# Substitutions in a minibinder against a bacterial pyridoxamine 5'-phosphate oxidase N-terminal domain-containing protein

The starting design was an 84-residue minibinder that set its second strand and first helix against a bacterial pyridoxamine 5'-phosphate oxidase N-terminal domain-containing protein. All structures and binding outcomes here came from computation, not experiment.

Target sequence: MDGLMEAAAEVLRKILYINLATITPDGKPWNSPVYSAFDKDLNYYWLSYKLNQHSVNVRNNSSVFATVYDSTVPASTGFGVYFQGSARELKNPKEMFVAVKTVYGREKRKFRDITQFMKKFPRRIYQFKPDKVWVNGDGEIKGNFIDVRTELDLERLKKAVFRK

Starting binder sequence: MEYYLRVELDDGEYFIFEIDNRTQAREAITDFFDYAKDEDEKLTITLYYEDEDGKYEVEIFLDNHTDDELEEALEKVDKFFDNQ

Predicted starting complex, target first:
């Protein structure tokens, strides 16, 4: 369990894009990888055109499943972090401040003109808030290896990511 | 009229927001006060607008995280809009 916790933390620190599974207005799955960053509570933030399909989907249904996965590893060694939670557009100045500070901090950029994410401008600021988290795990049925998902304690994962 | 809120961190990093009216400005100041207190951070906030004659502004310092500080900050916001 502690080994899985640290492996999860390493994937979250390393992998820059989060894959968002969202629901279209007519109930279909949609998947969007977005460049993102997270805060100390593992809230994820990204910037997107307000009329991108995943932006429309989130506005219609906040339920989101998200995946951070290291796809660069050899076969049979795949490992990822899987979140269930909710996403929304941020409109409150303080929340937008936190989000932009987090995203631009990861990009190592200083200037933050948040007016470009408001009003007449096309892009907006989004947050994903995780409720539950899993990682890849090993299982067995009748002597046959299977892939399973092992749930982690989200509060412990938050601490592990920022422990150093 | 387009109003702006410039939020500057102690290290000089800053963020700029567009604000519609007094109500939104007061809410933003309250939210940033809570943020600064919770994170034990210092913020310098400038509420301003600009026209052809110049820039009109008020500065708000969120440094000590007291109720008096918040009251003073909100009074500055109110005076800024009272002068419009």
């Amino acid at each position: 369990m502690d080994g899985l916790m640290e492996a999860a933390a390493e994937v979250l620190r390393k992998i820059l894009y989060i894959n968002l599974a969202t629901i279209t207005p007519d109930g279909k799955p949609w998947n969007s990888p977005v460049y993102s960053a997270f805060d100390k509570d593992l809230n994820y933030y990204w910037l997107s055109y307000k009329l991108n399909q995943h932006s429309v989907n989130v506005r219609n249904n906040s339920s989101v499943f998200a995946t951070v996965y290291d796809s660069t590893v050899p076969a049979s060694t795949g490992f990822g972090v899987y979140f269930q939670g909710s996403a929304r557009e941020l409109k409150n100045p303080k929340e937008m401040f936190v989000a932009v500070k987090t995203v631009y901090g990861r990009e190592k950029r200083k200037f933050r003109d948040i007016t470009q994410f408001m009003k007449k401008f096309p892009r907006r600021i989004y947050q994903f808030k995780p409720d539950k988290v899993w990682v890849n795990g090993d299982g067995e049925i009748k002597g046959n290896f299977i892939d399973v998902r092992t749930e982690l304690d989200l509060e412990r994962l938050k601490k592990a990511v920022f422990r150093k | 009229m387009e109003y702006y809120l410039r939020v500057e961190l102690d290290d000089g990093e800053y963020f700029i927001f567009e604000i519609d009216n007094r109500t939104q400005a007061r809410e933003a100041i309250t939210d940033f006060f809570d943020y600064a207190k919770d994170e034990d951070e210092k913020l310098t906030i400038t509420l301003y607008y600009e026209d052809e004659d110049g820039k009109y502004e008020v500065e708000i310092f969120l440094d000590n995280h007291t109720d008096d500080e918040l009251e003073e900050a909100l009074e500055k916001v109110d005076k800024f809009f009272d002068n419009q």

Binder Ile16 formed backbone hydrogen bonds with a target loop at Arg112, Ile114 and Thr115. Binder Leu9, Phe15, Phe17, Phe32 and Tyr35 gathered around Phe97 on a target helix. Salt bridges joined binder Glu13 to target Arg112 and binder Asp20 to target Lys119. Each step was made on, and compared with, the best design so far.

## Step 1: isoleucine 19 to methionine and phenylalanine 32 to isoleucine

This pair of substitutions seemed to hurt predicted binding badly and was discarded. Binder Ile19, on the second strand, had only grazed target Pro93, whereas Phe32, on the first helix, had rested against target Pro93, Lys94 and Phe97. The variant could not be placed reliably. Losing the broad aromatic ring was a plausible cause, although neither substitution was tested alone.

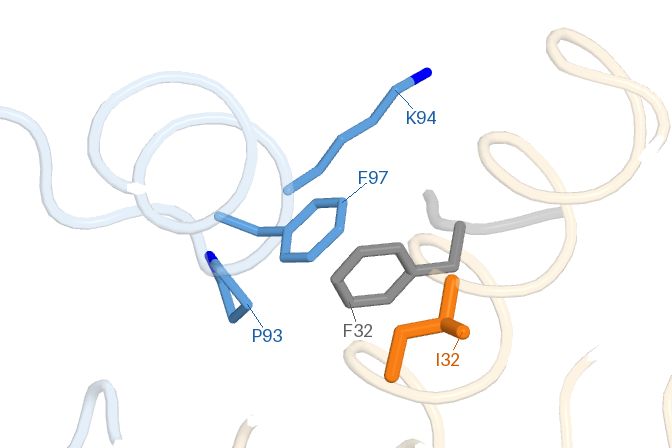
Binder phenylalanine 32 to isoleucine beside target Pro93, Lys94 and Phe97, with the old side chain gray, the new one orange and target residues blue. In every panel, a dashed line is a polar contact in that particular model; the text counts only contacts that most of the models share.

## Step 2: leucine 9 to tyrosine and phenylalanine 17 to aspartate

With these substitutions, the complex was predicted to form less readily. Binder Leu9, on the first strand, had touched target Phe97, and Phe17, on the second, had lain against target Pro93, Phe97 and Ile114. No dependable pose emerged. Aspartate is costly to bury among nonpolar groups, but the bulkier tyrosine may also have contributed.

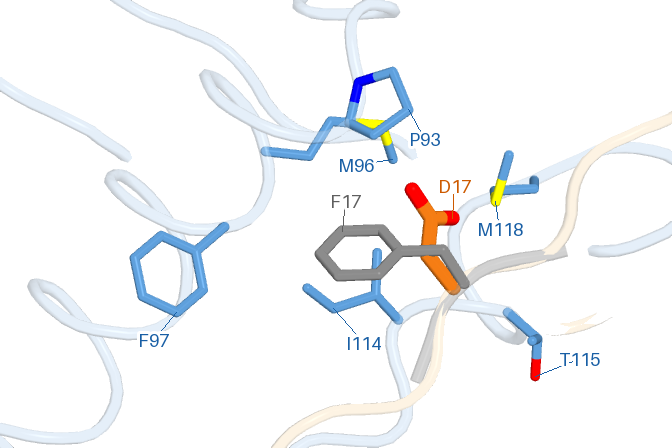
Phenylalanine 17 to aspartate, overlaid on the earlier pose near target Pro93, Phe97 and Ile114.

## Step 3: alanine 28 to tyrosine

Alanine 28 to tyrosine was evaluated for its effect on binding, and the prediction was unfavorable. Both residues touched target Pro93 from the binder's first helix. Binder Asp38 gained a salt bridge with target Lys94, while Phe32 lost contact with that lysine, suggesting that the large ring disturbed the helix's seating.

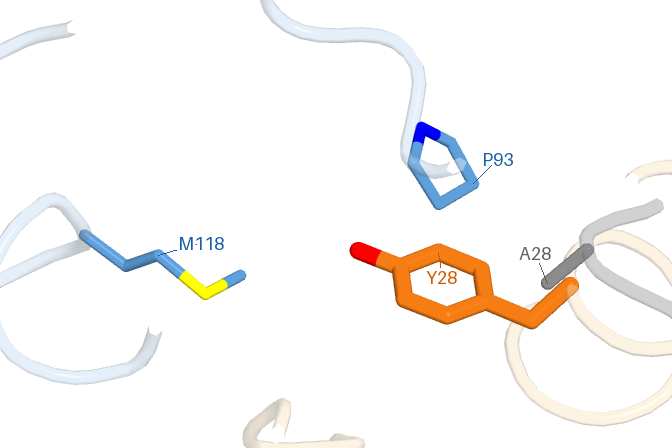
Alanine 28 to tyrosine beside target Pro93 and Met118.

## Step 4: phenylalanine 15 to tyrosine

Phenylalanine 15 to tyrosine seemed to do little to predicted binding and was not kept. Either ring on the binder's second strand met target Phe97, Lys101 and Ile114. The added hydroxyl was apparently tolerated but found no new partner.

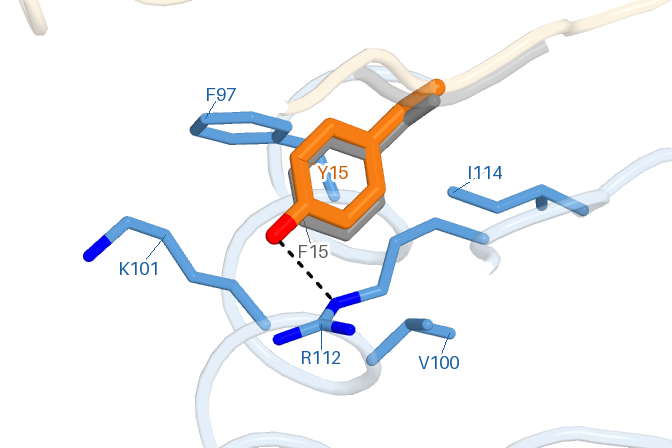
Phenylalanine 15 to tyrosine among target Phe97, Lys101 and Ile114.

## Step 5: leucine 9 to alanine and tyrosine 35 to phenylalanine

The binder carrying this pair was expected to associate less readily. Its Leu9 had touched target Phe97, and its Tyr35, on the first helix, had covered target Lys94, Phe97 and Val98. The variant's placement was uncertain, so the effects of shortening one side chain and removing the other's hydroxyl could not be separated.

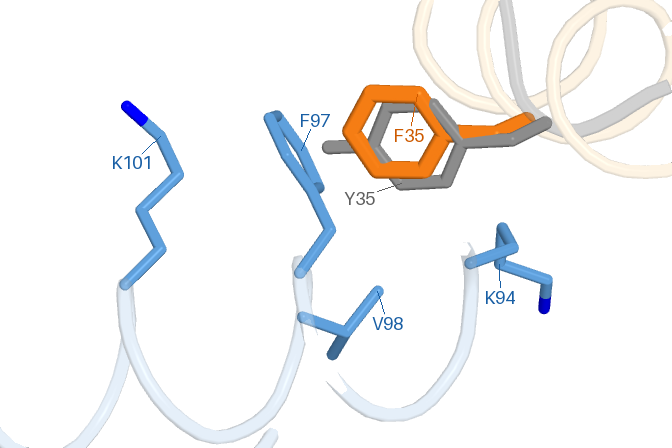
Tyrosine 35 to phenylalanine near target Lys94, Phe97, Val98 and Lys101.

## Step 6: leucine 9 to glutamate and glutamate 13 to phenylalanine

The computed verdict on this pair was favorable, and it became the best design so far. Binder Glu9 kept the contact with target Phe97 and added a salt bridge to target Lys101. On the second strand, Phe13 exchanged the glutamate's salt bridge with target Arg112 for packing against target Phe97, Lys101 and Phe111.

The pose shifted: binder Phe15 reached target Phe117, Tyr4 left target Thr115, and Ile16 lost its backbone bonds to target Arg112 and Ile114. The new charge pairing and aromatic burial together probably outweighed those losses.

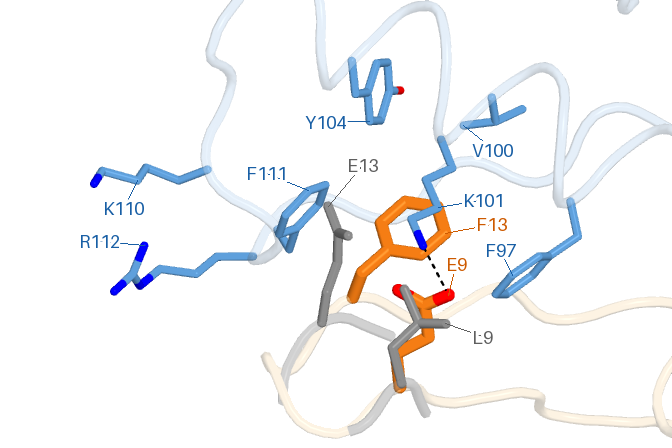
Glutamate 13 to phenylalanine and leucine 9 to glutamate near target Phe97, Lys101, Phe111 and Arg112.

## Step 7: glutamate 18 to arginine

Glutamate 18 to arginine appeared to weaken modelled binding. The glutamate, on the binder's second strand, had lain against target Lys119. Arginine put a positive charge beside that lysine, and binder Asp20 lost its salt bridge to it, consistent with electrostatic repulsion.

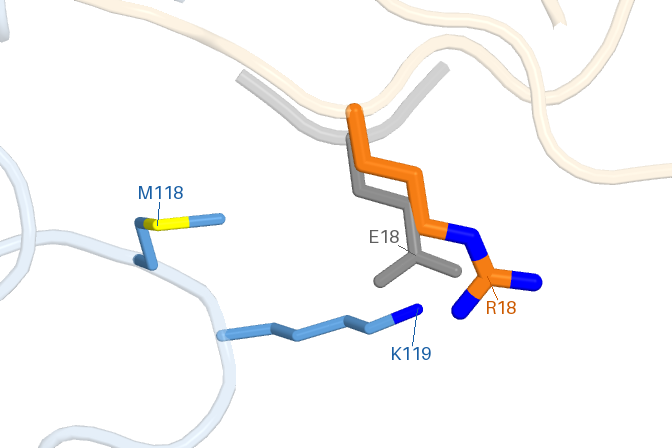
Glutamate 18 to arginine beside target Met118 and Lys119.

## Step 8: glutamate 39 to glutamine and glutamate 41 to tryptophan

After these substitutions, the complex was predicted to form far less readily. Binder Glu39, on the first helix, had made no lasting target contact, and Glu41, in the following loop, had only brushed target Lys101. The variant found no reliable position. Those sparse contacts did not explain the result, though removing negative charge near a lysine-rich surface may have mattered.

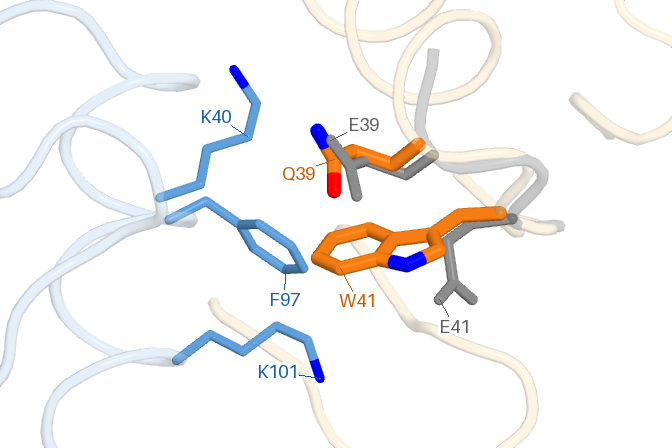
Glutamate 41 to tryptophan and glutamate 39 to glutamine, with target Lys40, Phe97 and Lys101.

## Step 9: phenylalanine 13 to asparagine and phenylalanine 32 to leucine

This pair was assessed as strongly unfavorable for predicted binding. Both binder rings had touched target Phe97, with Phe13 also reaching target Lys101 and Phe111, and Phe32 reaching target Pro93 and Lys94. No credible arrangement was found. Polar asparagine and smaller leucine presumably covered this surface poorly, but either could have been responsible.

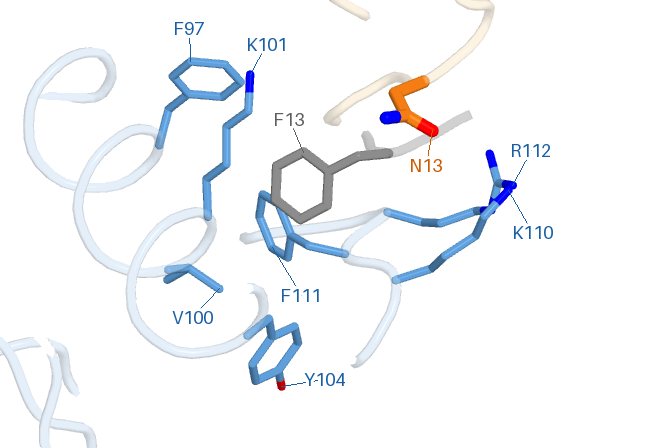
Phenylalanine 13 to asparagine near target Phe97, Lys101 and Phe111.

## Step 10: tyrosine 14 to histidine and glutamate 18 to phenylalanine

These second-strand substitutions seemed to hurt computed binding. Binder position 14 stayed peripheral, trading a faint contact with target Ile114 for faint ones with Phe111 and Asp113. Binder Phe18 spread over target Thr115, Met118, Lys119 and Phe121. That wider contact may not have repaid the loss of an acid beside Lys119.

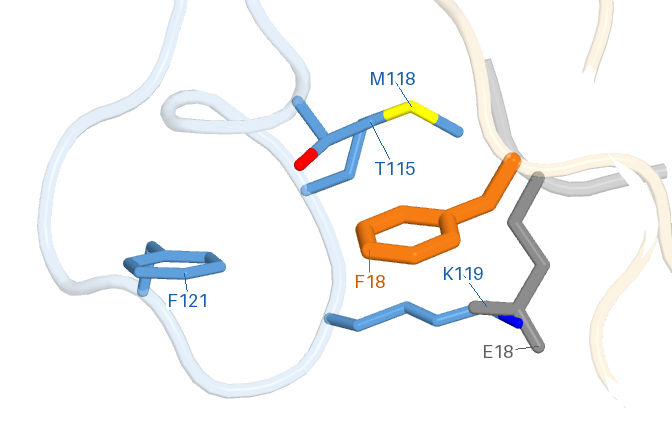
Glutamate 18 to phenylalanine among target Thr115, Met118, Lys119 and Phe121.

## Step 11: tyrosine 14 to isoleucine and phenylalanine 15 to tyrosine

With this pair, the complex was expected to form far more readily, and both substitutions were carried forward. Where binder Tyr14 had skimmed target Ile114, Ile14 met target Phe111 and formed backbone hydrogen bonds with target Lys110 and Arg112. Binder Tyr15 retained target Phe97 and Val100, exchanged Thr115 and Phe117 for Lys101, Arg112 and Ile114, and hydrogen-bonded to Arg112.

In the shifted pose, binder Phe13 moved from target Phe97 and Lys101 to Arg109 and Arg112, and Tyr4 regained target Thr115. Isoleucine favors strand geometry and may have aided backbone pairing. Tyr15 alone had been neutral, but in a different background, so neither substitution could take sole credit.

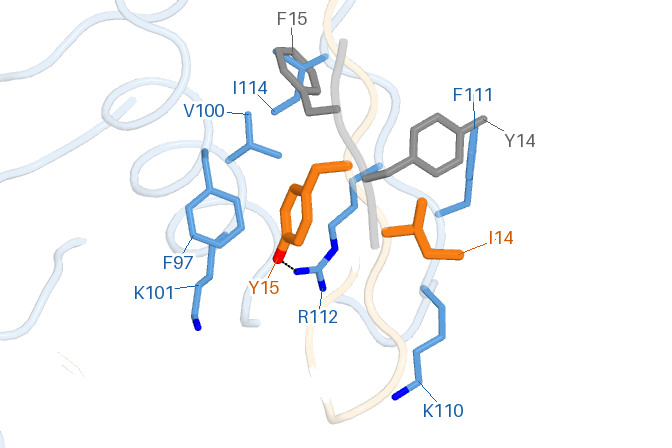
Phenylalanine 15 to tyrosine and tyrosine 14 to isoleucine near target Phe97, Lys110, Phe111 and Arg112.

## Step 12: threonine 46 to isoleucine and aspartate 68 to glutamate

The predicted effect of this pair on binding was strongly unfavorable. Neither binder position, on the third strand and second helix respectively, held a steady target contact before or after. Binder Glu18 gained a salt bridge with target Lys119 and Tyr4 lost target Thr115, which did not account for so large a decline.

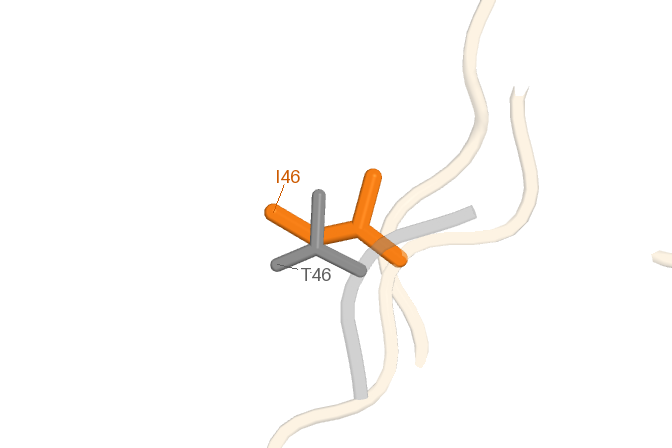
Threonine 46 to isoleucine, with no target residue near enough to be drawn.

## Step 13: phenylalanine 17 to valine and glutamate 18 to tyrosine

These substitutions appeared to damage modelled binding severely. Binder Phe17 had sat against target Pro93, Met96, Phe97 and Ile114, and Glu18 against target Met118 and Lys119. The variant had no trustworthy pose. Because a ring and a charge were removed together, the valine could not be judged separately.

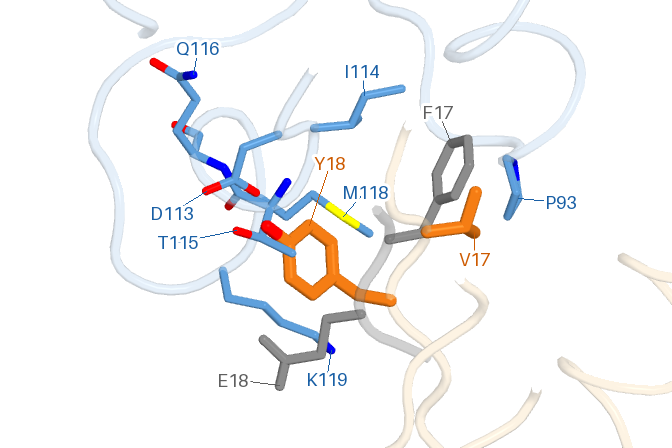
Phenylalanine 17 to valine and glutamate 18 to tyrosine, overlaid on the earlier pose near target Pro93, Ile114, Met118 and Lys119.

## Step 14: phenylalanine 17 to alanine

With phenylalanine 17 changed to alanine, the complex was predicted to form more readily, and this became the best design so far. Binder Ala17 touched only target Pro93, giving up Met96, Phe97 and Ile114. As the pose shifted, binder Arg6 formed a salt bridge with target Asp113, and Asp11 formed one with target Lys101. Binder Tyr4 moved from target Thr115 to Met118, and Phe13 left target Arg109 and Arg112.

A small, uncharged side chain may have let the strand settle into a better position. That reading also left room for the earlier aspartate and valine results, since each had come with a second substitution.

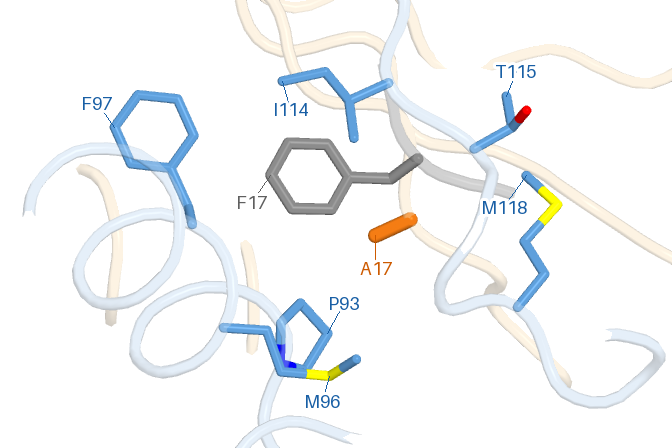
Phenylalanine 17 to alanine near target Pro93, Met96, Phe97 and Ile114.

## Step 15: glutamate 18 to aspartate

Glutamate 18 to aspartate was judged strongly unfavorable for predicted binding. Like the glutamate, binder Asp18 touched target Met118 and Lys119 and hydrogen-bonded to the Lys119 backbone. However, the salt bridges of binder Arg6 and Asp11 disappeared, as did Phe13's contact with target Ile114. The shorter side chain may have held its local partners at the expense of distant ones, so charge alone seemed insufficient.

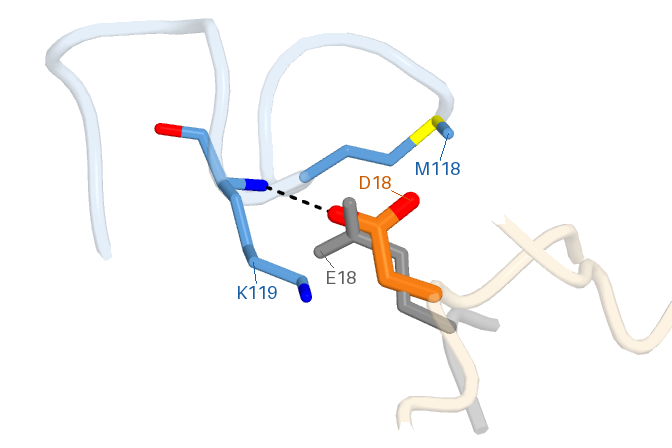
Glutamate 18 to aspartate beside target Met118 and Lys119.

## Step 16: glutamate 18 to tyrosine

Glutamate 18 to tyrosine seemed to hurt predicted binding greatly. A bulky neutral ring replaced the binder acid that had engaged target Met118 and Lys119, and no convincing pose remained. This suggested that the same tyrosine could have caused the decline in step 13.

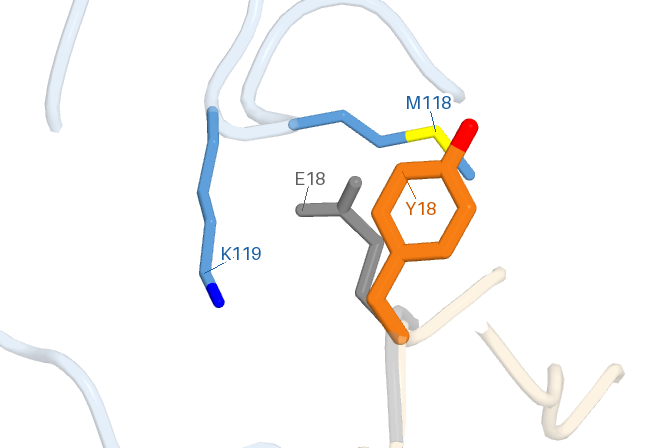
Glutamate 18 to tyrosine, overlaid on the earlier pose beside target Met118 and Lys119.

## Step 17: glutamate 9 to lysine and aspartate 31 to glycine

The binder with this pair was expected to associate far less readily. Its Glu9 had formed a salt bridge with target Lys101, while Asp31, on the first helix, had hydrogen-bonded to target Asn92 and touched Lys94. The complex could not be modelled with confidence. Lysine could have repelled Lys101, and glycine could have loosened the helix while removing its polar contact.

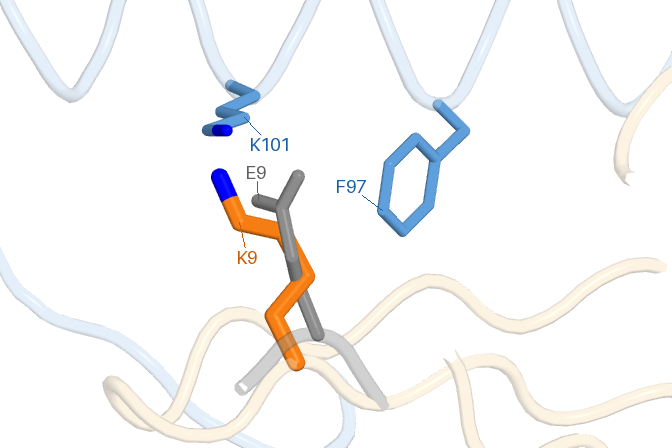
Glutamate 9 to lysine, overlaid on the earlier pose near target Phe97 and Lys101.

## Step 18: glutamate 9 to glutamine and phenylalanine 32 to tyrosine

The computed assessment of this pair was strongly unfavorable. Glutamine removed the binder charge that had paired with target Lys101, and tyrosine added a hydroxyl to the ring lying against target Pro93, Lys94 and Phe97. The binding position was unresolved, and either substitution might have been the cause.

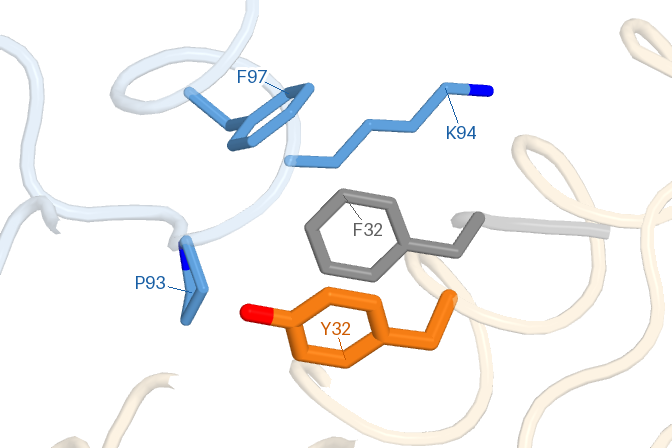
Phenylalanine 32 to tyrosine beside target Pro93, Lys94 and Phe97.

## The final design

The best design overall came from step 14. It carried leucine 9 to glutamate, glutamate 13 to phenylalanine, tyrosine 14 to isoleucine, phenylalanine 15 to tyrosine and phenylalanine 17 to alanine. Its interface was modelled with confidence, and its predicted binding was far better than that of the starting design.

Final binder sequence: MEYYLRVEEDDGFIYIAEIDNRTQAREAITDFFDYAKDEDEKLTITLYYEDEDGKYEVEIFLDNHTDDELEEALEKVDKFFDNQ

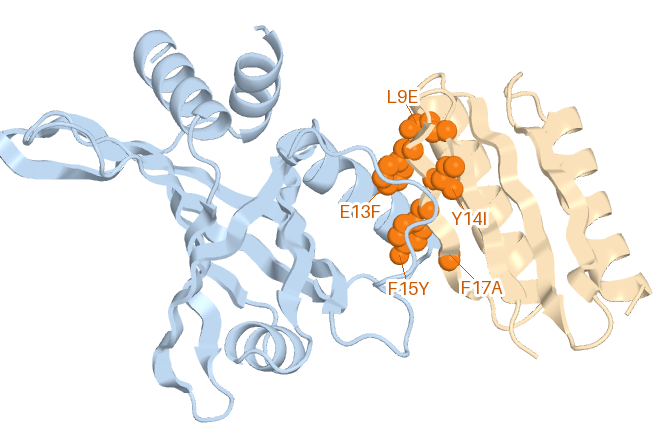
The whole final complex, with the target pale blue, the binder pale orange and side chains that differ from the start as orange spheres.

## What the target wants from a binder

The predictions favored an aromatic cluster around target Phe97, built from binder Phe13, Tyr15, Phe32 and Tyr35. Beside it, binder Ile14 and Ile16 paired their backbones with the target loop at Asp113 and Ile114. Small side chains suited the positions facing target Pro93, where alanine outperformed phenylalanine at binder position 17 and tyrosine at position 28.

The favored design also matched the target's lysines with acids: binder Glu9 and Asp11 at Lys101, Asp31 at Lys94 and Asn92, and Glu18 and Asp20 at Lys119. Binder Arg6 complemented target Asp113. Position 18 appeared to need both the charge and the length of glutamate.

The predictions argued against positive charge facing those lysines and against shortening Glu18 or making it aromatic. Variants that replaced Phe32 or removed the charge of Glu9 also fared poorly, although that evidence came only from paired substitutions.